Biochemist: The target is the iron-sulfur cluster insertion protein ErpA. Its sequence is: MNVVFTESAANQAKVILAGEGDDKLNVRCFIQGGGCSGFQYGFTLDSIKEDDWIFETNGAKLLIDPMSGVYFKDATIDYVNDPLKGSMFIINNPNAKSTCGCGSSAAF

The starting nanobody is: DVQLQESGGGLVQAGGSLRLSCAASGSIKLFMAMGWWRQAPGKEREFVARILSTGRTTLADSVKGRFTISIDSAENTLALQMNRLKPEDTAVYYCFALGMANYWGQGTQVTVSS

The predicted pose of the binder on its target:
């Protein structure tokens, strides 16, 4: 399982978590059914669980549960500041057959 | 895209109570946090309250003991219960959600008369 957790995404995760003051929390990326394309990406804050995939960049950890991990092989989790669209996490997922315009839904 | 819609604002006398609600167009389970910010005329937007996806809450010192933040998962809404309101609480209150991006509602006016 290879997932790229970019420095930009890791830095934003640190910003998010610094405001909360809880060193046991990490960002978790997951996928669930629903949305316009059949699946929705989600981000949550969570502690590390048994069997998590953990991707660490610059001291920030990204957690992916084993079920979601099936869909994230070779994906990149990035954070961008787009002058037209604003600042957001971007998921570049080569496993997806299509992605909605906003990037939050995918078909597999 | 995600849309947030506030309701429940209005005019209330000092010492009174109001309950604000924020309805989300998408599942609130997709967010890392939700919260409330407020902006009084001529002032910068300031933090009021936040609830994490874990359920942990944080309130600004100025509202601790008076305000309570909560999520109703069944209704897919965020709420702010505001008790013992003061004229200083007068502001536009904005719903905020932290997910793939930062999402803001349009705001609802709260006016507290003395």
């Amino acid at each position: 399982m290879n997932v790229v957790f970019t420095e930009s995404a890791a830095n934003q995760a640190k910003v998010i978590l610094a405001g909360e003051g809880d060193d046991k929390l990490n960002v978790r990326c997951f996928i669930q059914g629903g949305g316009c394309s059949g699946f929705q990406y989600g981000f949550t804050l969570d502690s590390i669980k048994e069997d998590d995939w953990i991707f660490e960049t610059n001291g920030a950890k990204l957690l992916i549960d084993p079920m979601s991990g099936v869909y994230f092989k070779d994906a990149t989790i990035d954070y961008v500041n787009d002058p037209l669209k604003g600042s957001m996490f971007i998921i570049n997922n080569p496993n997806a057959k299509s992605t909605c315009g906003c990037g939050s839904s995918a078909a597999f | 895209d995600v849309q947030l819609q506030e309701s429940g604002g209005g005019l209330v006398q000092a010492g009174g109570s109001l309950r604000l609600s924020c309805a989300a167009s998408g599942s609130i389970k997709l967010f890392m946090a939700m919260g409330w910010w407020r902006q009084a005329p001529g002032k910068e937007r300031e933090f009021v309250a936040r609830i994490l996806s874990t359920g942990r809450t944080t309130l600004a010192d100025s509202v601790k003991g008076r305000f309570t933040i909560s999520i109703d998962s069944a209704e897919n809404t965020l709420a702010l219960q505001m008790n013992r309101l003061k004229p200083e609480d007068t502001a536009v209150y904005y719903c905020f959600a932290l997910g793939m991006a930062n999402y803001w509602g349009q705001g609802t006016q709260v006016t507290v008369s003395s």

Where is the site?

Structural biologist: It spans several ErpA strands, a helix and nearby loops. Every structure and binding effect we discuss is predicted by computation rather than measured. Numbering is sequential along each chain.

Biochemist: What happens in the first round, with L30V in CDR1 and G99W and A101F in CDR3?

Structural biologist: The variant is predicted to bind far worse. Originally, L30 rests against target F30, Q32, Q40 and G42, G99 grazes target F89, and A101 meets target M88. Afterwards no reliable pose emerges, and no single substitution can be blamed.

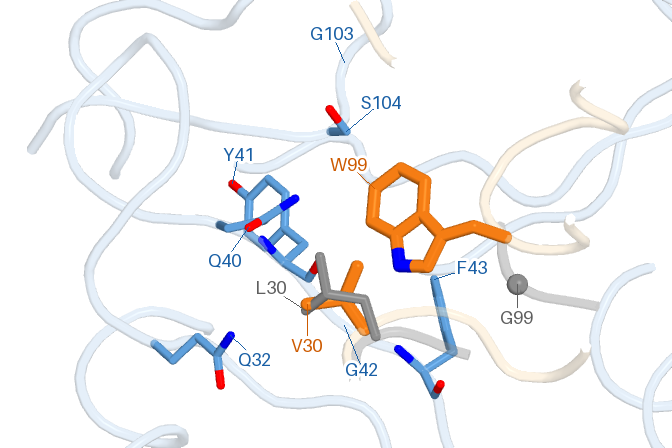
L30V and G99W near target Q40, F43 and S104, with old side chains gray, new ones orange and target residues blue. In every panel, a dashed line is a polar contact in that particular model; a bond that most other predictions lack is treated as absent in the text.

Biochemist: What about S27K and M32H in CDR1, with L52I in CDR2?

Structural biologist: That ranks far lower, with no dependable placement. M32 normally nestles among target I16, V27, F43, T44 and L45, while S27 brushes target Q32 and L52 meets target E20 and L45. Polar histidine may suit methionine's largely hydrophobic surroundings poorly, though its effect isn't isolated.

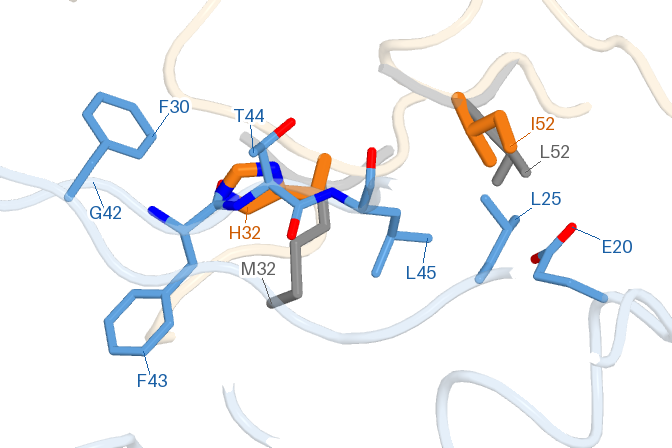
M32H and L52I, overlaid on the earlier pose, near target E20, F43 and L45.

Biochemist: And F31I alone, in CDR1?

Structural biologist: It is predicted to be very damaging. F31 only skims target F43 and T44, so its contacts don't explain why the pose becomes uncertain. Perhaps the ring supports the loop's shape.

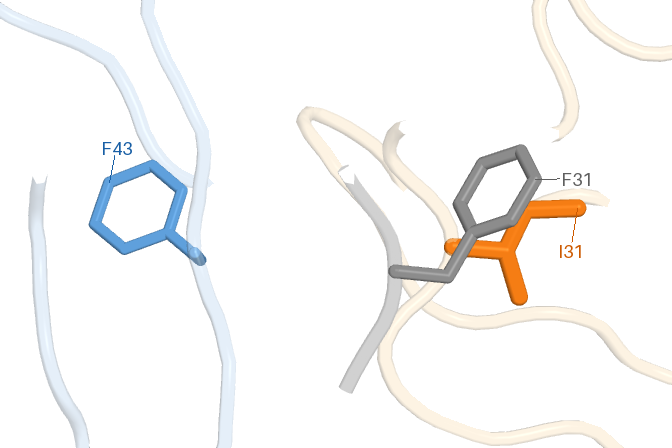
F31I beside target F43.

Biochemist: How does L30K fare with R56Y and T58H in CDR2?

Structural biologist: It underperforms badly in silico, leaving the complex unresolved. Beforehand, R56 just reaches target D22 and T58 has no steady partner. Lysine's charge may be unwelcome where L30 meets target F30, but the other substitutions could contribute.

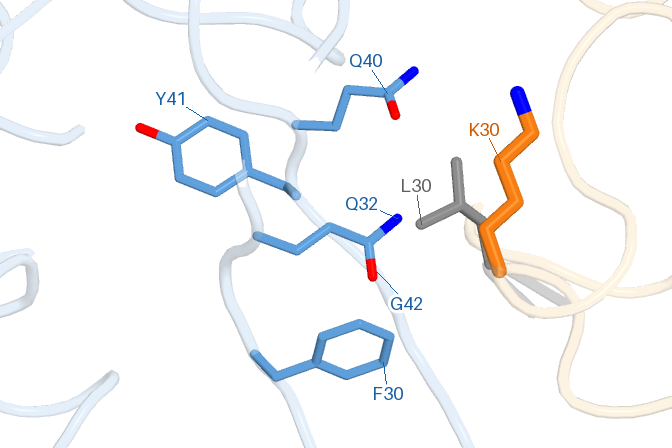
L30K, overlaid on the earlier pose, near target F30, Q32 and Q40.

Biochemist: What does L52P do?

Structural biologist: The modelled interface deteriorates. Proline keeps leucine's contact with target E20 but loses target L45. That loss needn't be the cause, since proline also restricts the CDR2 backbone.

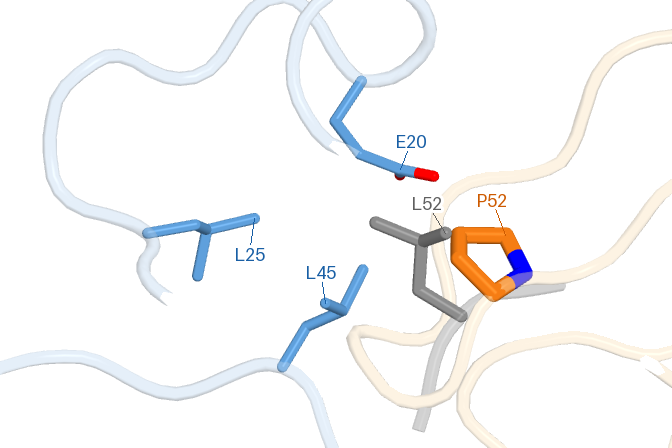
L52P near target E20, L25 and L45.

Biochemist: And L98Y in CDR3?

Structural biologist: Predicted binding is much worse. Leucine lies against I16 on the target helix, whereas the tyrosine variant has no trustworthy pose. A larger ring with a polar hydroxyl may fit that aliphatic contact poorly.

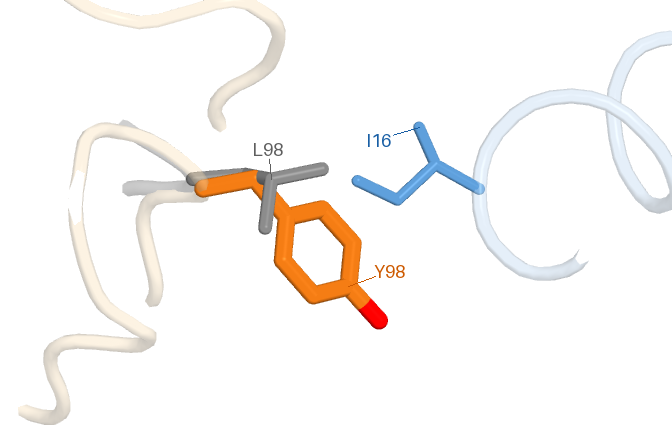
L98Y beside target I16.

Biochemist: Suppose L98Y comes with S27D and F31Y?

Structural biologist: This also ranks far below the start, which remains the current lead. The light contacts of S27 and F31, and L98's packing against target I16, give way to an uncertain pose. The additions don't rescue L98Y.

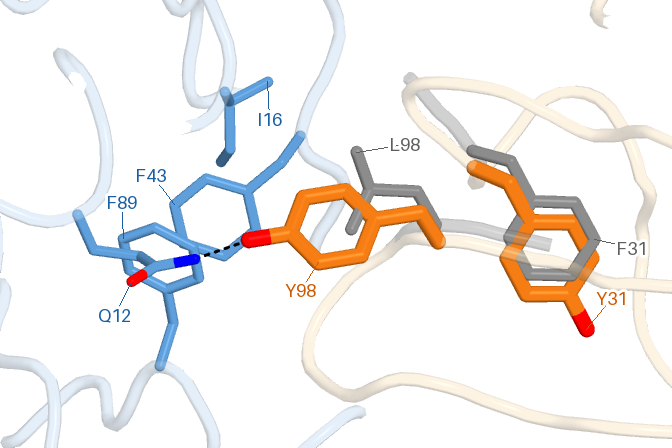
L98Y and F31Y near target I16, F43 and F89.

Biochemist: What about R50K in CDR2?

Structural biologist: It is predicted to bind better and becomes the current lead. Lysine preserves arginine's salt bridge to target E20, and binder L30 gains a backbone hydrogen bond with target F43. The smaller charged group may let the nanobody settle against that strand.

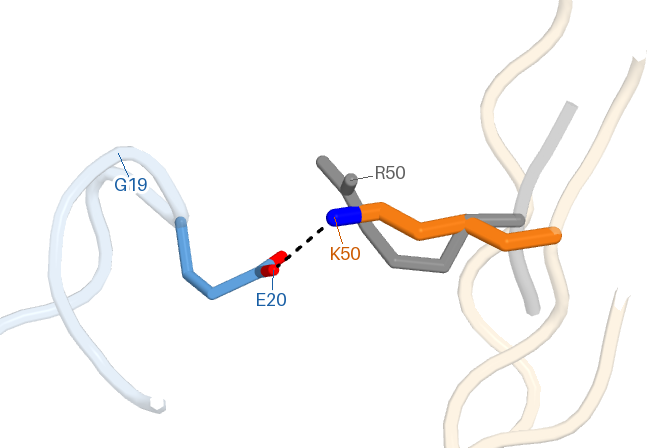
R50K near target G19 and E20.

Biochemist: And L30I on that background?

Structural biologist: It outperforms the current lead in silico and is carried forward. Isoleucine retains the packing against target Q40 and G42 and the backbone bond to F43, while giving up target F30 and Q32. Those contacts don't explain the gain, though a beta-branched residue may favor the extended backbone that pairs with a strand.

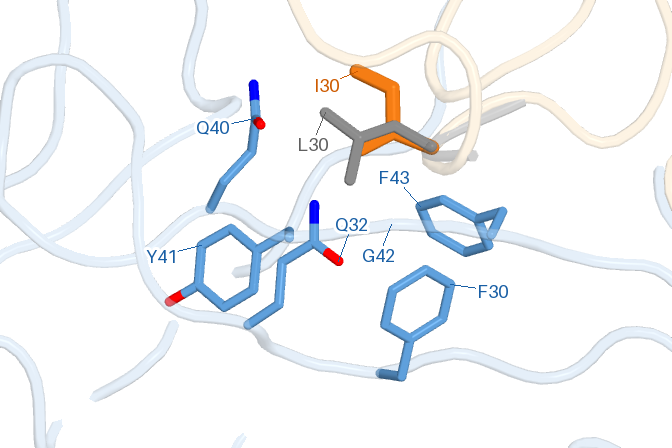
L30I near target F30, Q40, G42 and F43.

Biochemist: How about I30E with L52F and T54G in CDR2?

Structural biologist: Together they are predicted to be highly damaging, and the nanobody can't be placed reliably. They put a charge where I30 lies along the strand, enlarge the residue facing target E20 and L45, and remove the side chain that meets target L25. Any of these could matter.

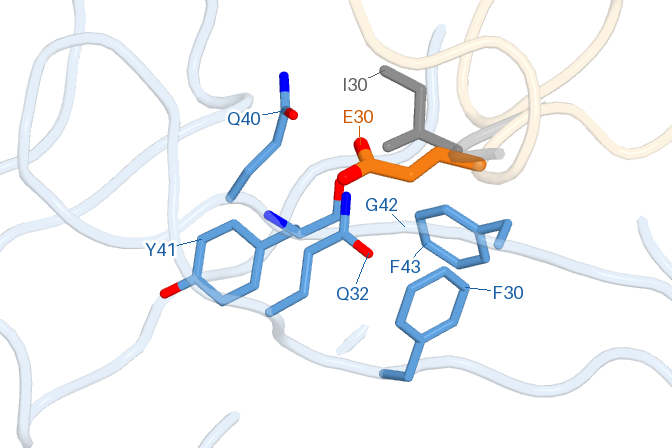
I30E, overlaid on the earlier pose, near target Q40, G42 and F43.

Biochemist: What comes of G99L?

Structural biologist: The modelled interface deteriorates sharply. Glycine hardly contacts target F89, while leucine presses against target G42 and F43. Binder S53 gains packing with target T44, and binder M100 exchanges target G103 for Y41. The new contacts may reflect crowding where glycine leaves room.

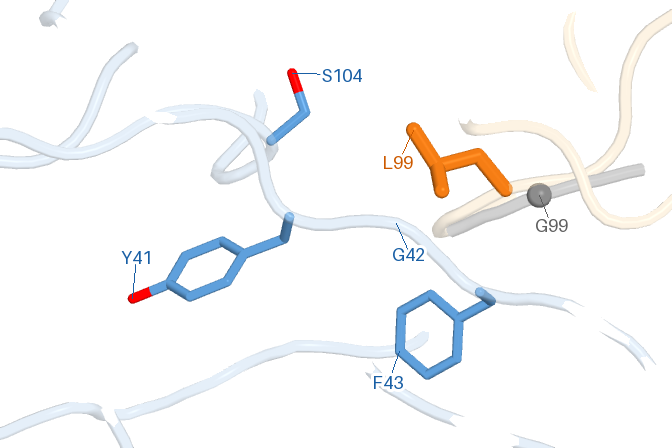
G99L near target Y41, G42 and F43.

Biochemist: And F31E?

Structural biologist: It ranks much lower. A glancing contact with target F43 gives way to a backbone hydrogen bond to target T44. Binder M32 also reaches target F89, and K50 bonds to the target backbone at I16 and A18. However, binder I30 loses its packing and its bond to F43, which plausibly outweighs those gains.

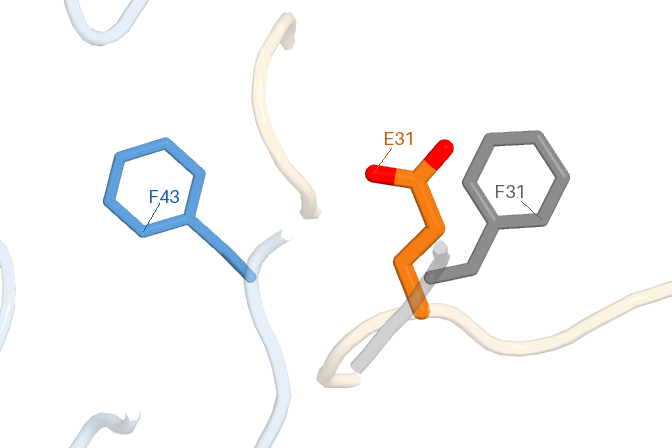
F31E beside target F43.

Biochemist: What about a round combining F31Y, R56K and L98V?

Structural biologist: That variant is predicted to bind worse. Y31 stays at the margin of the interface. Position 56 trades the current lead's salt bridge with target D22 for a hydrogen bond to the target's E20 backbone, and the shorter V98 loses target I16. Either loss might be responsible.

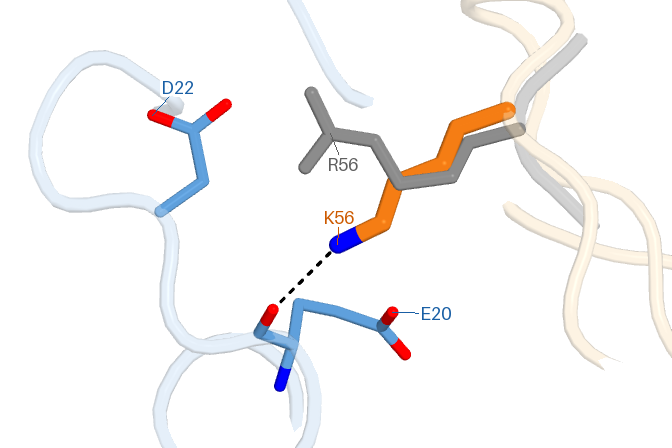
R56K near target E20 and D22.

Biochemist: And G26D in CDR1, with L52N and T58R?

Structural biologist: The modelled interface improves, and all three enter the current lead. Where glycine has no steady contact, D26 packs against and hydrogen-bonds to target Q40. N52 gives up target L45 but adds a hydrogen bond to E20, while R58, like threonine, finds no lasting partner. The new polar bonds are a plausible explanation, but neither is tested alone.

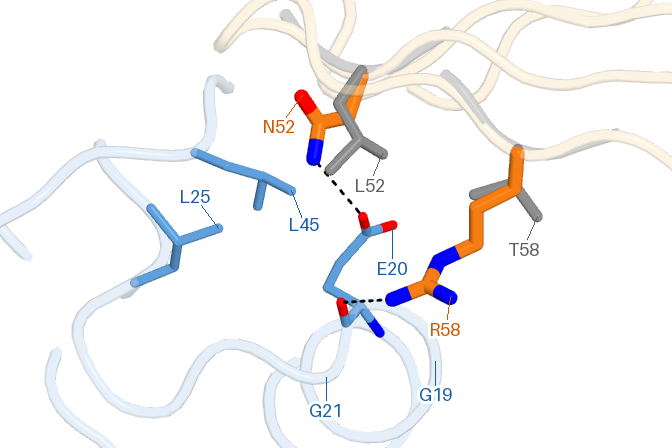
L52N and T58R near target G19, E20 and L45.

Biochemist: How does L98F compare?

Structural biologist: It underperforms in silico. Phenylalanine touches target I16 just as leucine does, so no lost contact accounts for it. Taken with L98Y, this suggests that an aromatic ring fits less well here, even without a hydroxyl.

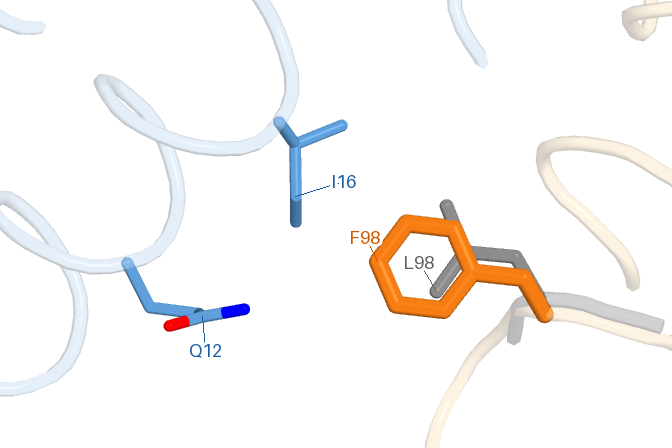
L98F near target Q12 and I16.

Biochemist: What about S53P in CDR2?

Structural biologist: It is predicted to be tolerated, ranking about level, and isn't adopted. Serine's hydrogen bonds to target T44 and the L45 backbone are replaced by proline packing against L45, which may compensate.

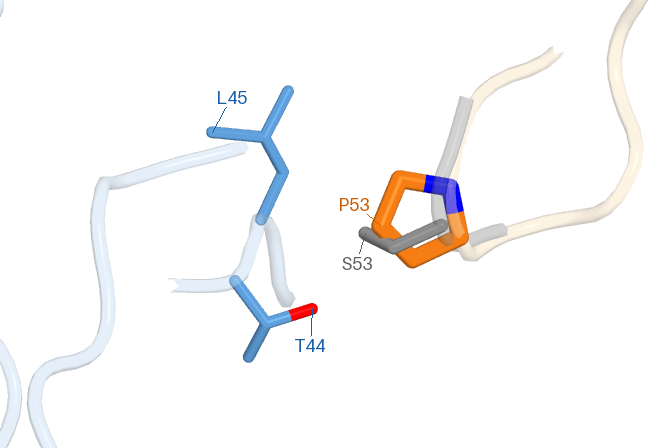
S53P near target T44 and L45.

Biochemist: And R58I?

Structural biologist: It ranks about the same, so R58 stays. Arginine has no steady contact and isoleucine merely brushes target G19, consistent with a peripheral position where charge matters little.

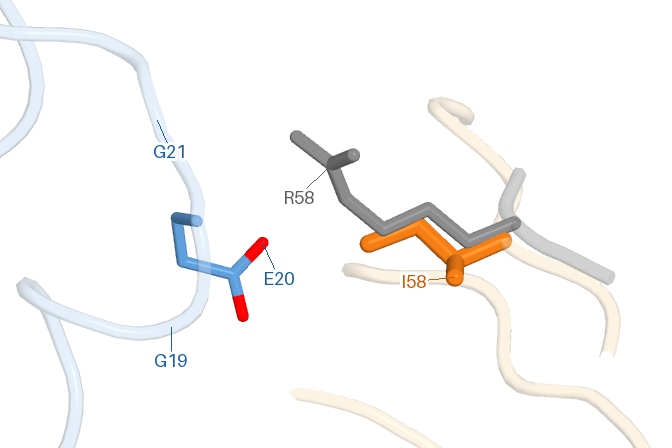
R58I near target G19, E20 and G21.

Biochemist: Which design is best overall?

Structural biologist: The one carrying G26D, L30I, R50K, L52N and T58R. It ranks far higher than the start, and its interface is predicted with confidence. Its sequence is: DVQLQESGGGLVQAGGSLRLSCAASDSIKIFMAMGWWRQAPGKEREFVAKINSTGRTRLADSVKGRFTISIDSAENTLALQMNRLKPEDTAVYYCFALGMANYWGQGTQVTVSS

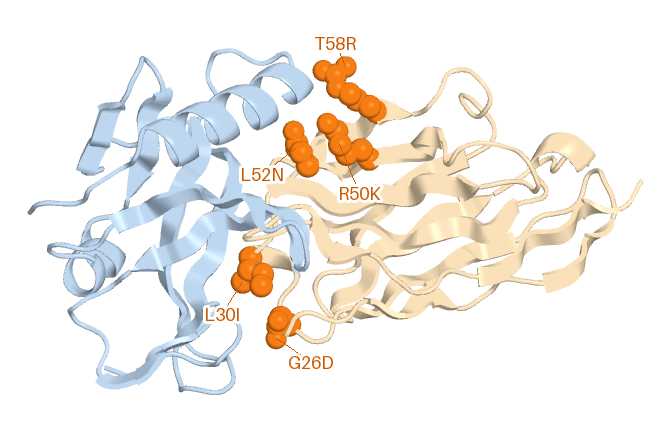
The whole final complex, with the target pale blue, the binder pale orange and side chains that differ from the start as orange spheres.

Biochemist: So what does ErpA want from a binder?

Structural biologist: The predictions favor backbone pairing with its strands, supported by hydrophobic side chains. Binder I30 and M32 both bond to the backbone of target F43, with M32 reaching toward target I16, V27 and L45. Binder M100 pairs with target F89 and lies against F43, I90 and I91, while A101 covers target M88. The case for the methionines rests mainly on contacts, since neither is changed alone.

At the target helix, they favor leucine at binder position 98 against I16, and lysine over arginine at 50 opposite E20. Hydrogen-bonding side chains at 26 and 52, facing target Q40 and E20, are favored as part of a combination. Positions 53 and 58 show some latitude.

They also favor keeping binder F31 and G99, although both scarcely touch the target. The substitutions to avoid, by these predictions, are aromatic rings at 98, bulk at 99, proline at 52 and, on the weaker evidence of combined changes, a charge at 30.